# Designing a minibinder against a Bacillus sporulation protein

The target is a sporulation protein from Bacillus sp. HMF5848, or possibly one domain of it. Its binding site is an exposed strand and the surface around it, where hydrophobic and charged side chains mingle.

Target sequence: MMLWNYMSFSKIGTARVDLILPKDTYSPGDIIKGYYFIVGGARKQQVNRIESDFILFNQTEGTKKVIDFTTILTSKMITSAEENTFPFAFKIPFDIPFSSNDVSYYFHTRIAFHKGIESKDQDSIIIV

Starting binder: DEVDAEVQPDYVIIKSNPNVAARLGGELYTAPDGTRYAYVLLEIKTEDGKLVPVLYRFKLKKQ

Predicted starting complex, target first:
């Protein structure tokens, strides 16, 4: 077998998702209006789901709790390097503790493509 | 019991509510006649405290 020092002909670039929020600080009961920003990877792919979980991390206990979530179901085709957006709206629950040394909050976002390929993003926020 | 959803021609937004214990899955399907449906599988907490999987179907609007 002949082996050469090859430059990779196909860096398989994975499509990326980023949740874009207008600010990083909110209060209980606020409505966040932002968007998902998606950039296509090396190949045309079908987006099936965009899922965000709103998570409380308790640093003292080392535990995570999903407080609430939002899900987009779609069949949008994303071509290579194509930029796309989807709407994001989320109501922060009223009955949650403020952020502190022991309590932090973030969105964990997943984008799922046809054939099970996924990309992830995390966005921290502060509750005051 | 009812799942809150925002239905659009190209996508569906599924919102949680107090009776939803978990999101188990979801998918868009295009029927042979071109009609598009969103299926979402949710784990629902019943009044007696049981967790049951429930499949919901939403018909997308034609654009």
């Amino acid at each position: 077998m002949m082996l050469w020092n090859y430059m990779s002909f196909s860096k398989i670039g994975t499509a990326r998702v980023d949740l874009i929020l207008p600010k990083d600080t909110y209060s209980p009961g606020d409505i966040i209006k932002g968007y998902y920003f998606i950039v296509g990877g090396a190949r045309k792919q079908q987006v099936n789901r965009i899922e965000s979980d709103f998570i409380l991390f308790n640093q003292t206990e080392g535990t995570k709790k999903v407080i609430d979530f939002t899900t987009i179901l779609t069949s949008k085709m994303i071509t290579s390097a194509e930029e796309n957006t989807f709407p994001f709206a989320f109501k922060i629950p009223f009955d949650i503790p403020f952020s502190s040394n022991d309590v932090s909050y973030y969105f964990h976002t997943r984008i799922a493509f046809h054939k099970g390929i996924e990309s992830k993003d995390q966005d921290s926020i502060i509750i005051v | 019991d009812e799942v809150d959803a925002e239905v659009q021609p190209d996508y569906v937004i599924i919102k949680s509510n107090p009776n939803v214990a978990a999101r188990l899955g979801g998918e868009l399907y295009t029927a042979p006649d071109g009609t598009r449906y969103a299926y979402v599988l949710l784990e629902i907490k019943t009044e007696d405290g049981k967790l049951v999987p429930v499949l919901y179907r939403f018909k997308l609007k034609k654009q």

All structures and outcomes here are computed predictions, and none comes from an assay.

The 63-residue binder lays its second strand against the target's Thr71 and Leu73, while its third strand covers the neighbouring side chains. Mutations are always in the binder, and the contact partners named belong to the target. Each design is compared with the parent sequence, the best so far.

## 1. V12Y, S16K, R23L

Binder Val12 pairs its backbone with target Leu73, Ser16 hydrogen-bonds to Asp68, and Arg23 forms salt bridges with Glu51 and Asp53. Does predicted binding go up, go down or stay flat?

Down, and no reliable pose emerges. Lost polar contacts could explain it, as could the bulkier residue at 12.

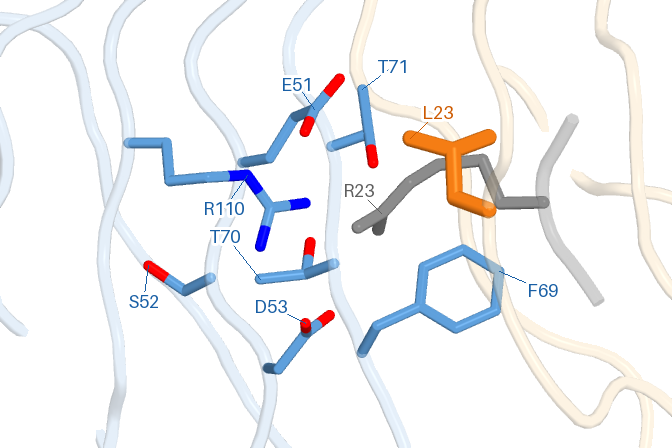
R23L near target Glu51, Asp53 and Phe69, with the old side chain gray, the new one orange and target residues blue. Throughout, dashed lines are the polar contacts of just the one model drawn; the text counts only contacts that most of the models share.

## 2. I13V, L28I

Binder Ile13 rests on target Ile72, and Leu28 on Leu73, Thr74 and Ser75. Does predicted binding fall?

No, it rises, and this becomes the parent sequence. Both new residues keep the same partners, while binder Arg23 stops packing against Thr71. These contacts leave the gain unexplained.

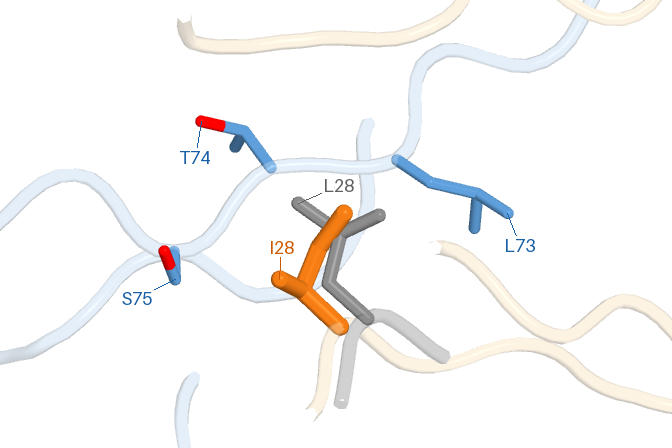
L28I beside target Leu73, Thr74 and Ser75.

## 3. V12E, R23K, Y39E

Binder Val12 pairs with target Leu73, Tyr39 grazes it, and Arg23 bonds to Asp53 and Thr71. Is this variant predicted to bind more strongly?

No, far more weakly, with no dependable pose. Two new acids may sit poorly near hydrophobic Leu73.

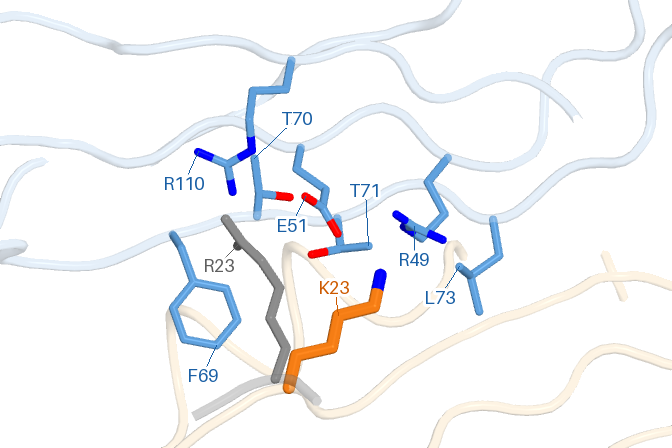
R23K, overlaid on the parent's pose, near target Glu51, Phe69 and Thr71.

## 4. R23W, E27K, I28L

Binder Arg23 lies against target Glu51 and Phe69, Glu27 brushes Leu73, and Ile28 covers Leu73 through Ser75. Does the modelled complex tighten or loosen?

It loosens, and the pose becomes uncertain. Leucine at 28 already docks in the starting design, so suspicion falls more on the large tryptophan or the charge reversal.

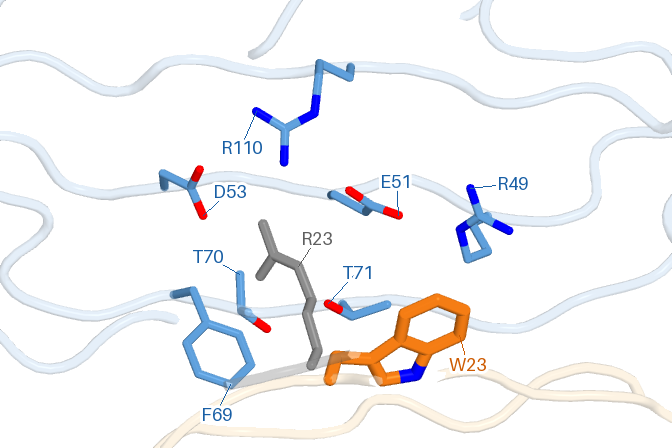
R23W near target Glu51, Phe69 and Thr71.

## 5. V12L, R23E, I44Q

Binder Val12 pairs with target Leu73, Arg23 bridges to Asp53, and Ile44 has no lasting contact. Is predicted binding preserved?

No, it is greatly reduced, without a trustworthy pose. Glutamate at 23 would plausibly be repelled by the target's Glu51 and Asp53.

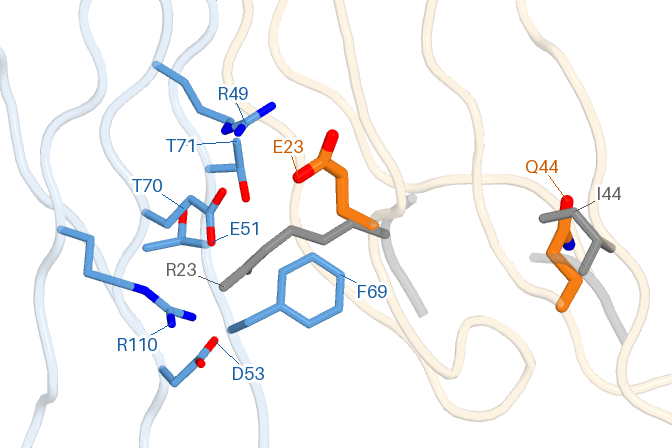
R23E and I44Q, with target Glu51, Asp53 and Phe69.

## 6. Y11F, V12F, I28Q

Binder Tyr11 nestles against target Ile72, Thr74, Phe86 and Pro87, while Val12 and Ile28 meet Leu73. Would predicted binding suffer?

Yes, severely, and the model finds no settled placement. Glutamine may cover Leu73 poorly, though either phenylalanine could also contribute.

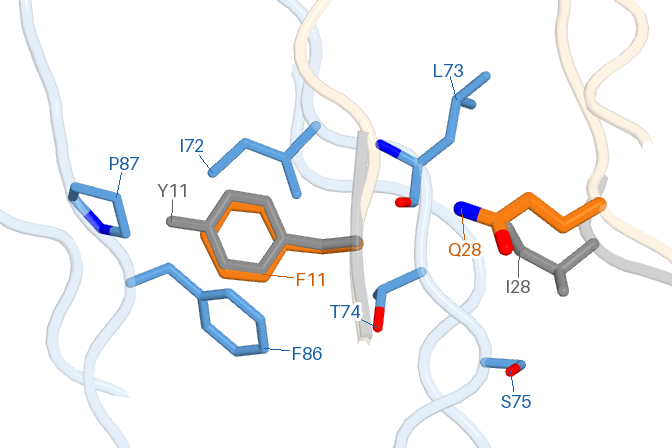
Y11F and I28Q, with target Ile72, Leu73 and Phe86.

## 7. Y11F, R23V, G26L

Binder Tyr11 sits against target Ile72 and Phe86, Arg23 reaches Asp53, and Gly26 skims Arg49 and Leu73. Which way does predicted binding move?

Sharply down, leaving the pose unresolved. Valine may be too short to cover Phe69, and leucine may crowd the space that glycine leaves open.

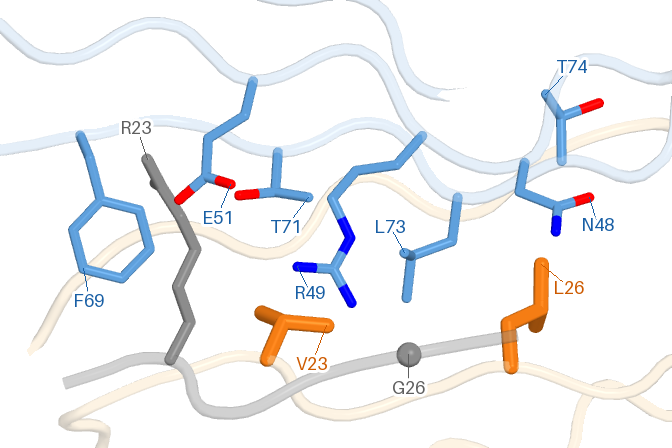
R23V and G26L near target Arg49, Phe69 and Leu73.

## 8. A21K, R23L, G25D

Binder Ala21 and Gly25 make no steady contact, and Arg23 bonds to target Asp53 and Thr71. Does predicted binding go down?

No, it goes up, giving a new parent sequence. Leu23 packs against Phe69 and Thr71, Asp25 forms a salt bridge with Arg49, and Lys21 grazes Phe69. Binder Lys15 also gains contact with Thr70, and Ser16 a hydrogen bond to Phe69's backbone.

Hydrophobic packing plus a new charge pair seems to outweigh the lost salt bridge. R23L also appears in design 1, so the accompanying changes matter.

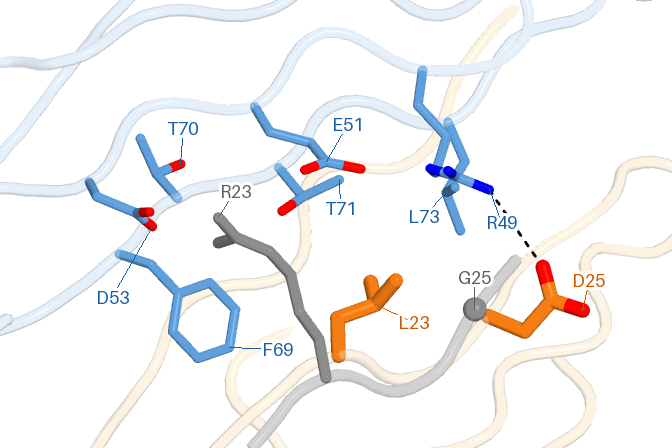
R23L and G25D with target Arg49, Phe69 and Thr71.

## 9. L23I, G26L

Binder Leu23 covers target Phe69 and Thr71, and Gly26 lies lightly against Arg49 and Leu73. Should we expect stronger binding?

No, the prediction is much weaker, with no reliable pose. G26L recurs from design 7, suggesting crowding, but both designs also put a beta-branched residue at 23.

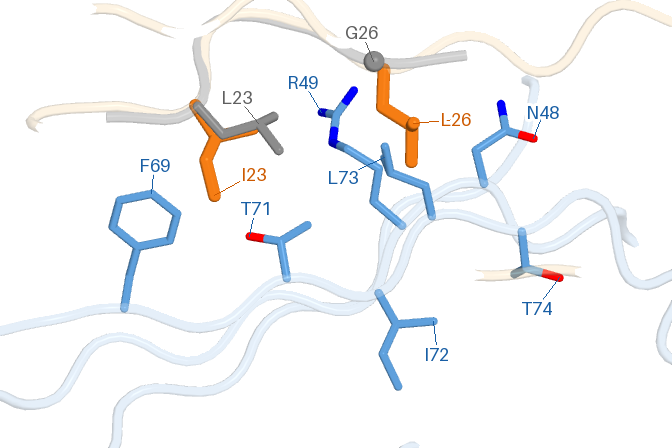
L23I and G26L, overlaid on the parent's pose, near target Arg49, Phe69 and Leu73.

## 10. D10Q, I14N, L23D

The backbones of binder Asp10 and Ile14 bond to target Thr74 and Thr71, while Leu23 rests on Phe69. Is the modelled complex tighter or looser?

Much looser, and its arrangement is uncertain. Asparagine favors strands less than isoleucine does, and aspartate probably trades hydrophobic packing for repulsion from Glu51.

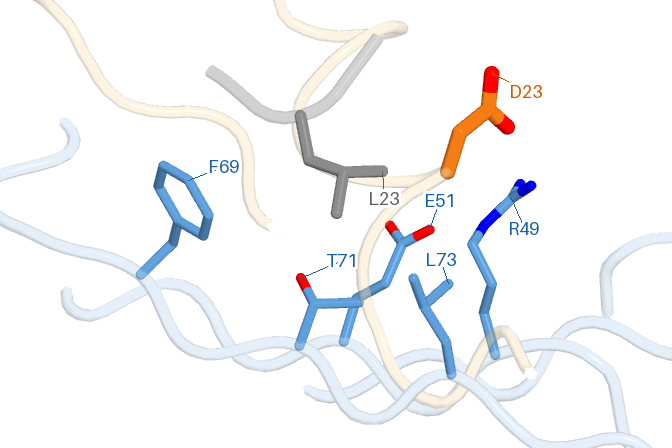
L23D, overlaid on the parent's pose, near target Glu51, Phe69 and Thr71.

## 11. V12R, K21N, L23F

Binder Val12 pairs with target Leu73, Lys21 brushes Phe69, and Leu23 covers Phe69 and Thr71. Does predicted binding survive?

No, it drops steeply, with no convincing pose. Every design replacing Val12 so far has lost ground, hinting that valine supports the strand pairing.

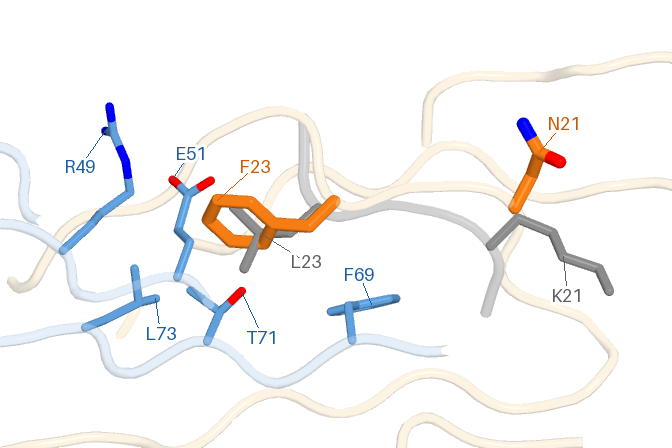
L23F and K21N near target Arg49, Phe69 and Thr71.

## 12. V3I, K15R, R57T

Binder Lys15 touches target Thr70 and bonds to Ala89's backbone, while Val3 and Arg57 have no steady partners. Would these mutations hurt predicted binding?

No, it improves, and all three enter the parent sequence. Arg15 keeps the Thr70 contact without showing the Ala89 bond here, and the other two still make no steady contact. The interface offers no clear explanation.

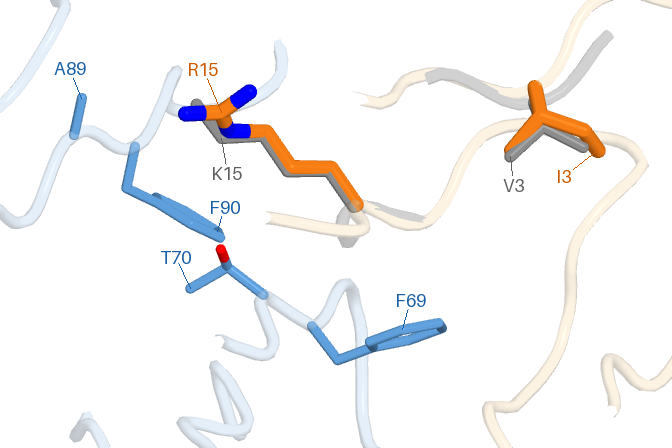
K15R and V3I, with target Thr70 and Ala89.

## 13. A22Q, L23F, V54R

Binder Ala22 grazes target Phe69, Leu23 packs against Phe69 and Thr71, and Val54 has no lasting contact. Is predicted binding up, down or flat?

Up, making this the parent sequence. Phe23 keeps both partners and adds Arg49, although binder Val40 loses contact with Leu73. Gln22 and Arg54 engage the target no more than their predecessors. The ring's broader coverage is a likely contributor, which makes V12R or K21N more suspect in design 11.

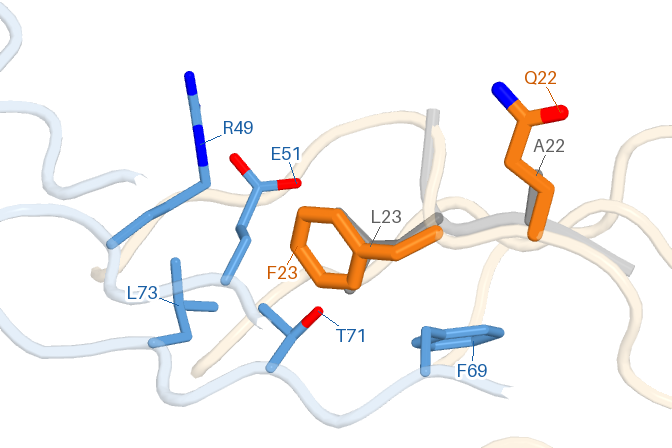
L23F and A22Q near target Arg49, Phe69 and Thr71.

## 14. R15E, F23Y, Y39V

In this parent, binder Arg15 bonds to target Ala89's backbone, Phe23 spans Arg49, Phe69 and Thr71, and Tyr39 skims Leu73. Does predicted binding decline?

Yes, by a wide margin. Glu15 only grazes Phe69 and Thr70, Tyr23 loses Phe69, and Val39 still skims Leu73. Binder Asp25 also loses its salt bridge with Arg49. Glutamate's side chain cannot donate a hydrogen bond as arginine's does, which may explain part of the loss.

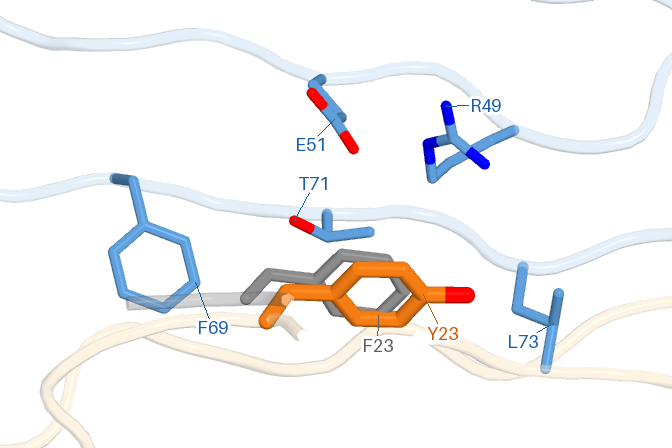
F23Y near target Arg49, Phe69 and Thr71.

## 15. Y11D, V12A, E27A

Binder Tyr11 contacts target Ile72, Thr74, Phe86 and Pro87, Val12 pairs with Leu73, and Glu27 brushes it. Is stronger binding predicted?

No, far weaker, and no pose is dependable. Aspartate probably leaves a charge on a hydrophobic patch that the ring had covered, and alanine may weaken the strand.

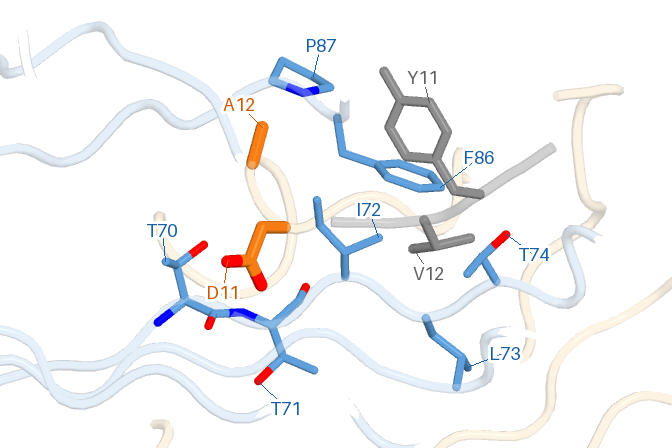
Y11D and V12A, overlaid on the parent's pose, near target Ile72, Leu73 and Phe86.

## 16. R15E, S16G, F23Y

Binder Arg15 bonds to target Ala89, Ser16 to Asp68 and Phe69, and Phe23 covers Arg49, Phe69 and Thr71. Does the modelled complex tighten or loosen?

It loosens greatly. Glu15 loses the Ala89 bond, and Gly16 retains only backbone pairing with Phe69. Tyr23 keeps all three partners, yet binder Asp25 again loses Arg49. R15E and F23Y are shared with design 14, so either could be disturbing that salt bridge.

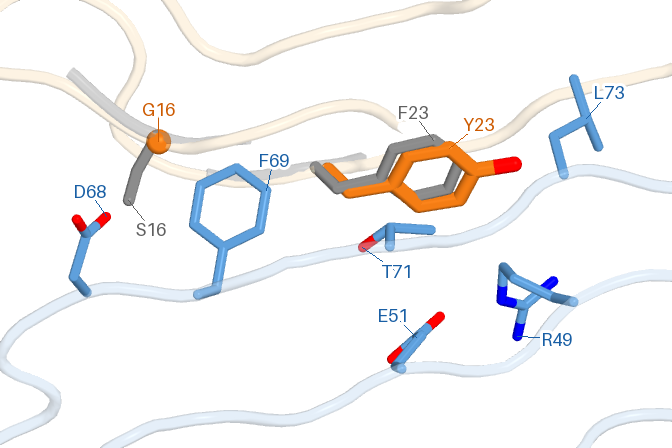
F23Y and S16G near target Arg49, Asp68 and Phe69.

## What this target wants

Design 13 is the best overall, with a confidently modelled interface and far better predicted binding than the start. It carries V3I, I13V, K15R, A21K, A22Q, R23F, G25D, L28I, V54R and R57T.

Final binder: DEIDAEVQPDYVVIRSNPNVKQFLDGEIYTAPDGTRYAYVLLEIKTEDGKLVPRLYTFKLKKQ

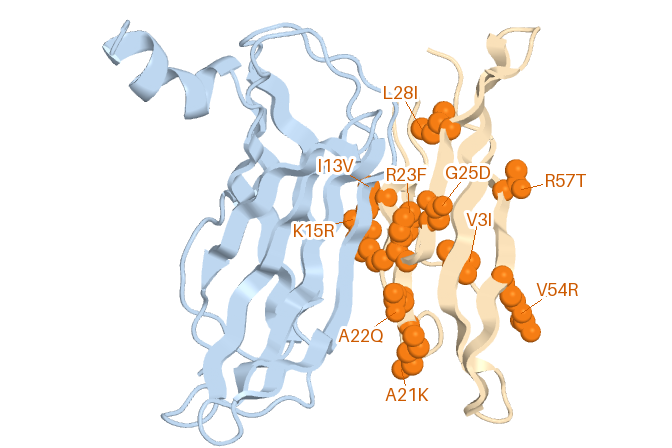
The final complex, with the target pale blue, the binder pale orange and side chains that differ from the start as orange spheres.

Since mutations always come in groups, individual preferences remain inferences. The predictions favor strand-forming Val12 and Ile14 in the binder, pairing with target Leu73 and Thr71. Around them, they favor hydrophobic cover: Tyr11 on the Ile72 and Phe86 patch, Val20 on Phe69, Ile28 on Leu73, and phenylalanine or leucine at 23 over Phe69 and Thr71.

The favored polar contacts are binder Asp25 with target Arg49, Arg15 with Ala89's backbone, Ser16 with Asp68 and Phe69, Arg36 with Ser75, and Asp10's backbone with Thr74. The predictions argue against replacing Val12 or Tyr11, putting leucine in place of Gly26, placing acids at 15 or 23, and using tyrosine, tryptophan or beta-branched residues at 23.